Interviewer: A proline sits on a strand of our target, a bacterial BrnT family toxin, and three aromatic side chains of the starting nanobody gather around it.

The target sequence is MNNKNKFEWDENKRQSNIDKHGIDFEDAIQIFEDRMRVEAPSSQKGEERYITFGVVNEVVLAVVYTNRNNVKRIISARVAHENERRIYYFQE

The nanobody starts as QVQLVESGGGLVQAGGSLRLSCAASGFTVIDNIMYWYRQAPGKEREWVAAIGRRGGGTEYADSVKGRFTISRDNAKNTVYLQMNSLKPEDTAVYYCYVYVGSHYWGQGTQVTVSA

Modelled complex:
Amino acid sequence: MNNKNKFEWDENKRQSNIDKHGIDFEDAIQIFEDRMRVEAPSSQKGEERYITFGVVNEVVLAVVYTNRNNVKRIISARVAHENERRIYYFQE
Amino acid sequence: QVQLVESGGGLVQAGGSLRLSCAASGFTVIDNIMYWYRQAPGKEREWVAAIGRRGGGTEYADSVKGRFTISRDNAKNTVYLQMNSLKPEDTAVYYCYVYVGSHYWGQGTQVTVSA
């Protein structure tokens, strides 16, 4: 299954995320291949959002997304904060 | 099927204590990160506490550190939230949450702290 069938995003948001956080959504979606990733709800807007903590290229990232028709819409990607990294490492 | 059932809520005076329970079925609590969230009227749901998998640790929101303790009984497949030194601002519906292939919430249990 290719990534275009599983993920989507606003192209302007992808570019602004690179400018702000240095992280491309194209790379960030690798987080969903981390079998040890942590899923949690995100306390964002009225639309139900989720946040995933996982390792991409040896860095723990936090990726915010929403589900639309079996497709994950990526909203933001950044380096995880200290407490988020601690939650990720609970597993060991 | 995955289910989470919270209990133990009620009315308590400020300074009092309550212990919430989250009975889980359809998965094992020791193998999953378990969370407590709460939602006060007119506010968004906020994270309260988390307990890691076997050998992991616990984390707390700053607003509850030192007053609340998350724990689990793996034989009963149950997670607890011991709430001490309760304040009126702790008034909320408390929810248990887990991700096991999908996102699961309990029905919630009401905690009301009177001045």

Numbering runs sequentially along each chain. What else should we know?

Designer: That proline is the target's P41. The nanobody's CDR2 reaches a second patch, the target's last helix and tail. All structures and outcomes here are computed, and nothing is measured.

Interviewer: What does G52N+R53N do in CDR2?

Designer: The modelled interface improves, making this the incumbent. Binder G52 only grazed target F90, whereas N52 rests against it and hydrogen-bonds to E92. Position 53 trades a hydrogen bond with target Q91 for one to the E92 backbone. Binder I33 moves from target V38 to F90 and Q91, while binder E59 loses its salt bridge to R86. Short amides may suit the tail, but neither change can be credited alone.

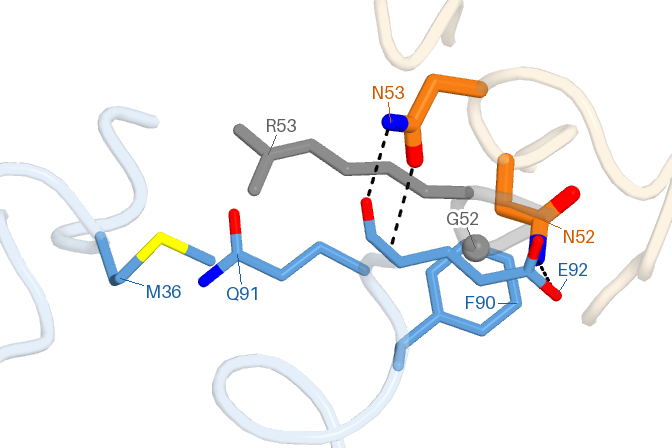
G52N+R53N near target F90, Q91 and E92, with old side chains gray, new ones orange and target residues blue. In every panel, a dashed line is a polar contact in that particular model; some don't hold up in repeat predictions, and the text doesn't count them.

Interviewer: And H103Y, in CDR3?

Designer: It ranks far lower. The histidine lies against target Y50 and hydrogen-bonds to Y65, but with tyrosine the model finds no reliable pose. The longer side chain may not fit there.

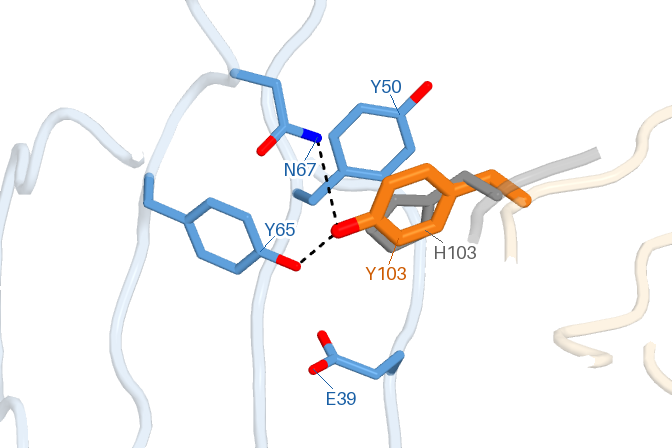
H103Y beside target E39, Y50 and Y65.

Interviewer: How does R54W fare in CDR2?

Designer: The predicted effect is negative. The arginine brushes target E92, tryptophan makes no lasting contact, and binder A50 loses touch with target F90. A positive charge may suit this acidic chain end better.

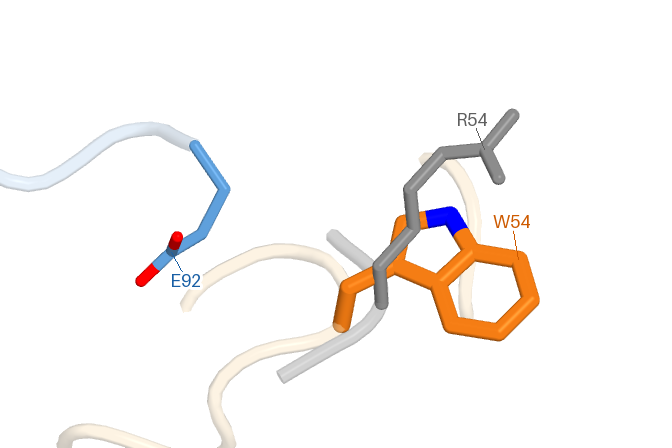
R54W near target E92.

Interviewer: What about G55L, next door?

Designer: It scores below the incumbent. The glycine's backbone hydrogen-bonds to target E92, and leucine leaves the pose uncertain. The loop may need a conformation that glycine adopts most easily.

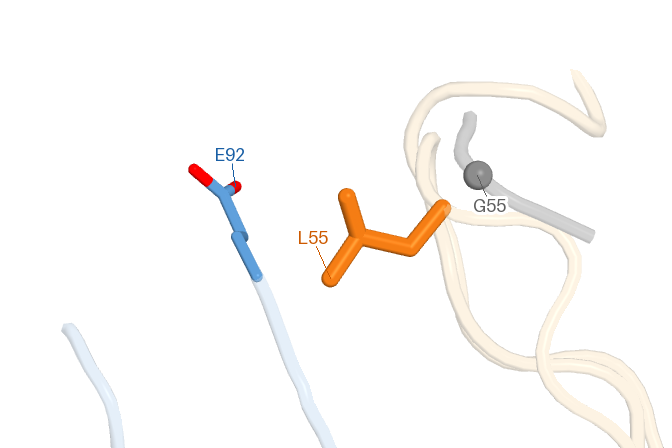
G55L near target E92.

Interviewer: What happens with Y97T in CDR3?

Designer: This variant ranks higher and takes over. The tyrosine covered target A40 and P41 and hydrogen-bonded to the E39 backbone, while threonine touches only P41. The pose shifts: binder Y35 picks up the E39 bond and the A40 contact, and I33 regains target V38, although contacts with F90 and N52's bond to E92 are lost. Less bulk perhaps lets the strand settle against neighbouring binder residues.

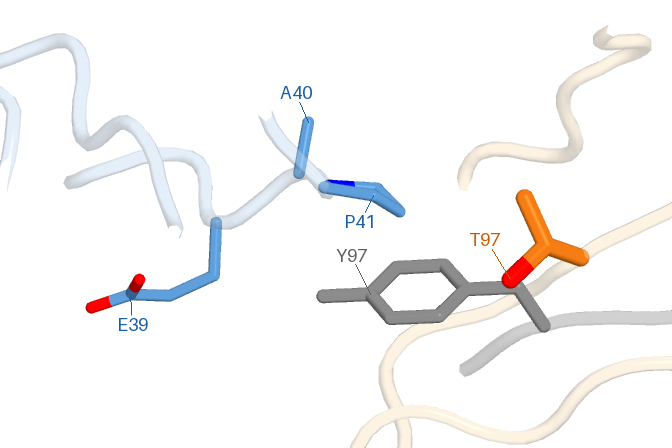
Y97T beside target E39, A40 and P41.

Interviewer: And N53R, restoring the original arginine?

Designer: The modelled interface deteriorates sharply. The asparagine hydrogen-bonds to target E92's backbone, and arginine yields no dependable pose. With the other changes in place, a short amide seems to fit the tail better.

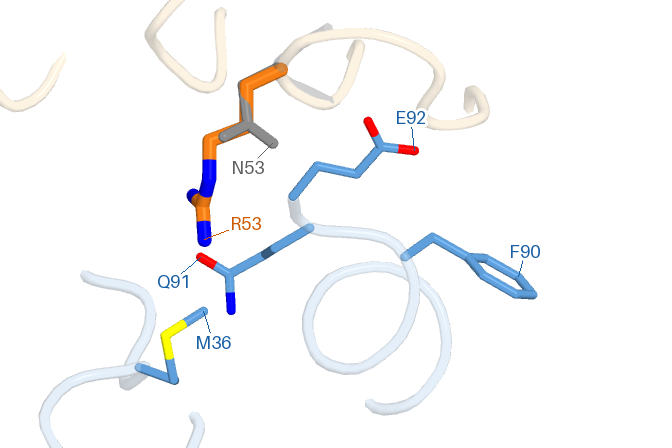
N53R laid onto the earlier pose, near target F90, Q91 and E92.

Interviewer: What does I33M do in CDR1?

Designer: It is predicted to bind much more weakly. The isoleucine touches target V38 and Q91, linking strand and tail, and methionine gives no settled arrangement. Both are hydrophobic, so the compact, branched shape probably matters.

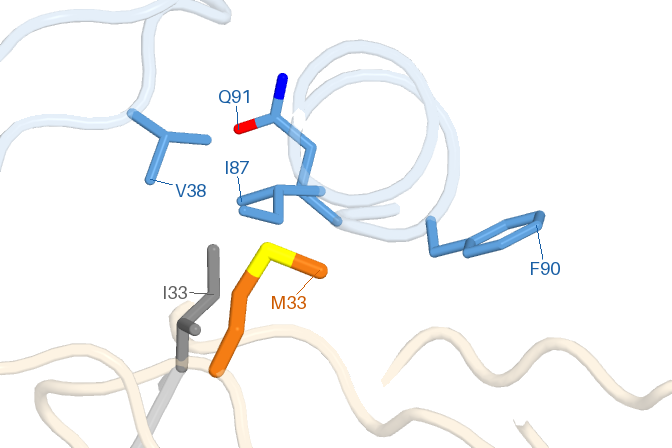
I33M among target V38, I87, F90 and Q91.

Interviewer: How about N53W?

Designer: It scores far below the incumbent. In place of asparagine's bond to the target E92 backbone, there is no trustworthy pose. Like arginine, tryptophan may be too large to make that bond.

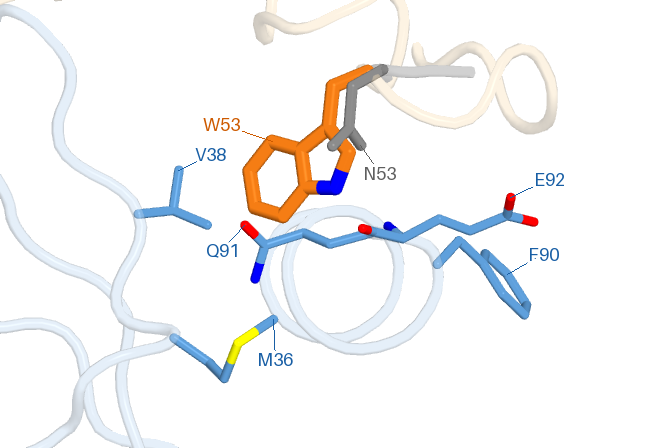
N53W laid onto the earlier pose, near target F90, Q91 and E92.

Interviewer: And Y35F in CDR1?

Designer: The predicted effect is positive, and we carry it forward. Removing the hydroxyl sacrifices the bond to target E39's backbone, but the ring stays on A40, and binder N52 gains contact with Q91. A partly buried hydroxyl may cost more in shed water than its bond repays.

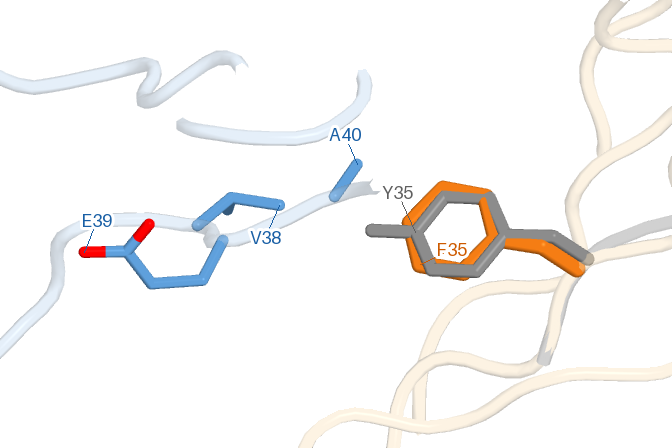
Y35F beside target V38, E39 and A40.

Interviewer: What comes of I51F in CDR2?

Designer: It scores above the incumbent and replaces it. Neither side chain touches the target consistently, so the contacts offer no explanation.

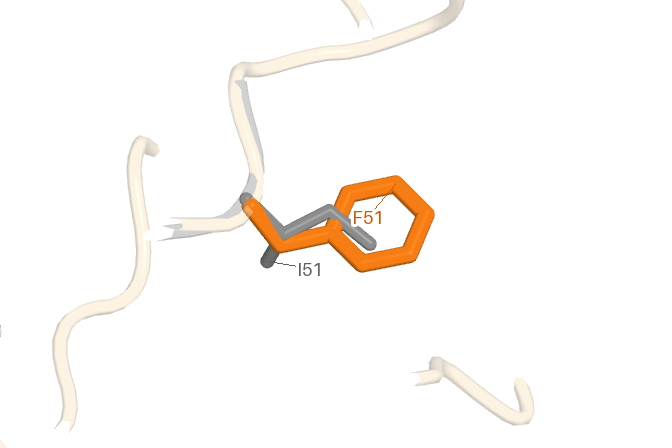
I51F, with no target residue close enough to draw.

Interviewer: And F35I?

Designer: That ranks far lower. Phenylalanine rests on target A40, while isoleucine leaves the model unsure of the pose. Both aromatic residues reach that alanine, so I infer that a flat ring matters beyond hydrophobicity alone.

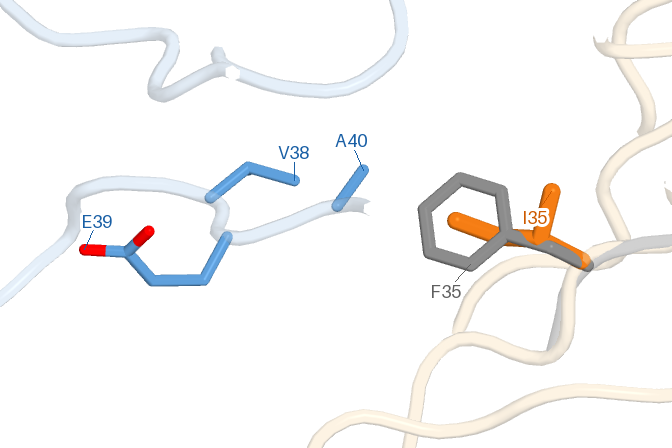
F35I laid onto the earlier pose, beside target V38, E39 and A40.

Interviewer: What does E59D do in CDR2?

Designer: The predicted effect is strongly negative. In the incumbent, the glutamate lies along target N83, R86 and I87 and again forms a salt bridge with R86. Aspartate manages only a hydrogen bond to N83. Binder I33 and W47 also lose their helix contacts, despite new contacts for N52 and N53. The charge is the same, so reach is the likely problem.

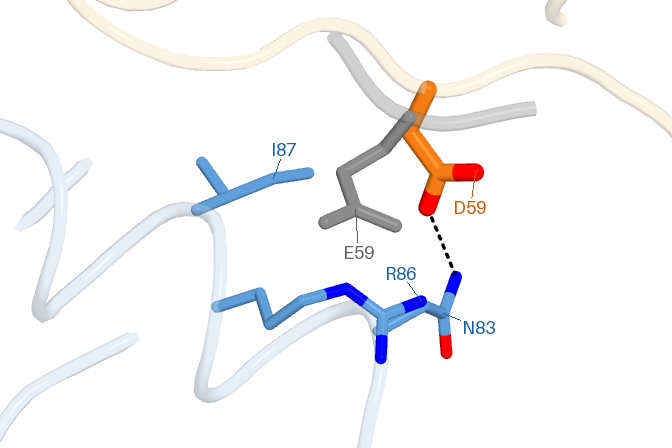
E59D beside target N83, R86 and I87.

Interviewer: How does N53H compare?

Designer: The modelled interface deteriorates greatly. Histidine touches target Q91 and hydrogen-bonds to its backbone, replacing asparagine's bond to the E92 backbone. All the larger replacements here fare badly, suggesting that size and the particular bond both matter.

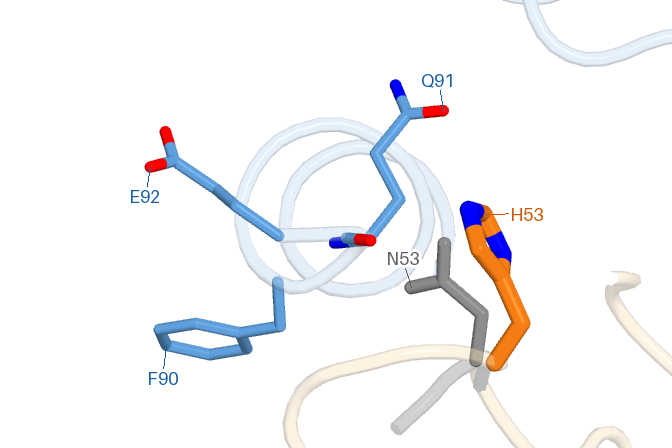
N53H near target F90, Q91 and E92.

Interviewer: And N52L?

Designer: It is predicted to bind far more weakly. The asparagine now hydrogen-bonds to target I87's backbone and leans on Q91, whereas leucine produces no convincing pose. Its side chain is similar in size but cannot hydrogen-bond, which may explain the loss.

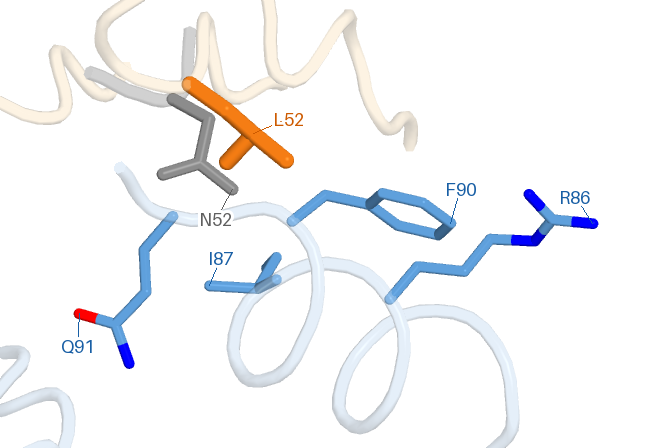
N52L near target I87, F90 and Q91.

Interviewer: What about R54G+Y99G, in CDR2 and CDR3?

Designer: The pair scores far below the incumbent. Binder R54 rests on target E92 and Y99 on E39, and without those side chains the pose is unresolved. Lost contacts or floppier loops could be responsible, and we cannot divide the blame between the changes.

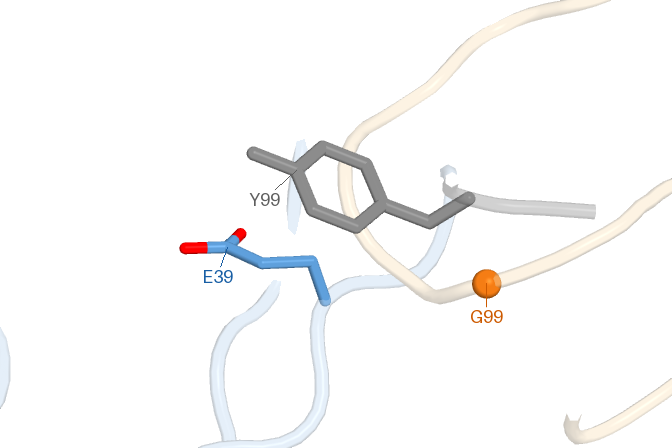
Y99G laid onto the earlier pose, beside target E39.

Interviewer: And G55N?

Designer: It ranks much lower. The glycine now only skims target E92. Asparagine reaches F90, but binder N53 loses its bond to E92, and I33 and W47 lose target I87 and N83, respectively. Together with the leucine result, this suggests that a side chain here disturbs the loop's placement.

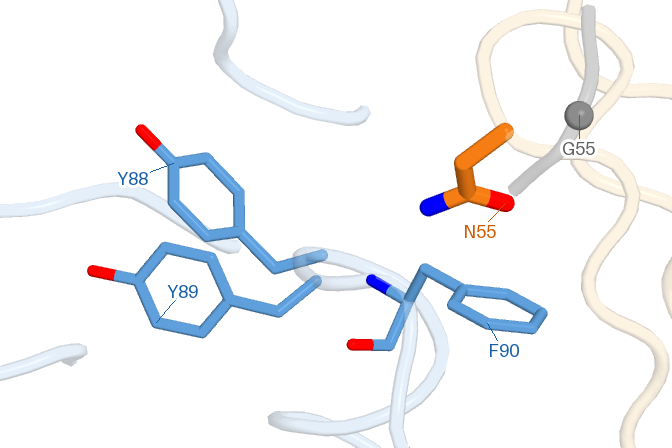
G55N with the old binder laid onto the new pose, near target Y88, Y89 and F90.

Interviewer: Which design comes out best overall?

Designer: The one carrying Y35F+I51F+G52N+R53N+Y97T. It ranks far higher than the start, and its interface is predicted with confidence.

Its sequence is QVQLVESGGGLVQAGGSLRLSCAASGFTVIDNIMFWYRQAPGKEREWVAAFNNRGGGTEYADSVKGRFTISRDNAKNTVYLQMNSLKPEDTAVYYCTVYVGSHYWGQGTQVTVSA

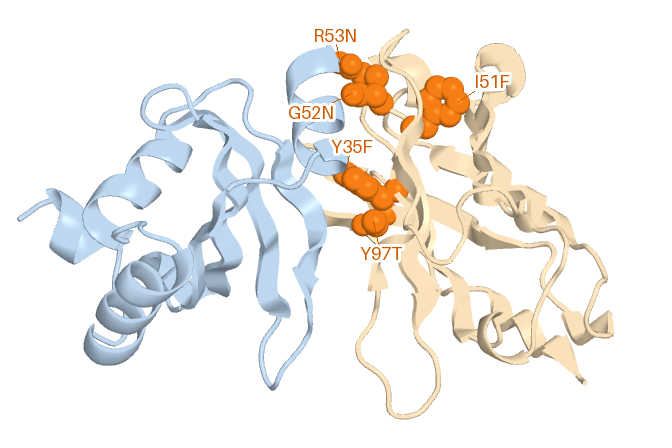
The final complex, with the target pale blue, the binder pale orange and side chains that differ from the start as orange spheres.

Interviewer: So what does this target want from a binder?

Designer: Along the target strand from V38 to P41, the predictions favor shape-matched packing: branched I33 on V38, the F35 ring on A40, and small T97 joining binder Y37 and W105 around P41. Binder Y99 covers target E39, and H103 meets Y50. Binder R45 adds a salt bridge to target E48, though no variant tests it.

At the helix and tail, they favor short amides at binder 52 and 53 for the backbones of target I87 and E92, arginine at 54, glycine at 55, and a glutamate at 59 long enough to reach target R86. Phenylalanine at 51 is favored for reasons the contacts don't show.

They argue against larger residues at binder 53, 55, 97 and 103, methionine at 33, aliphatic substitutes at 35 and 52, and a shorter acid at 59.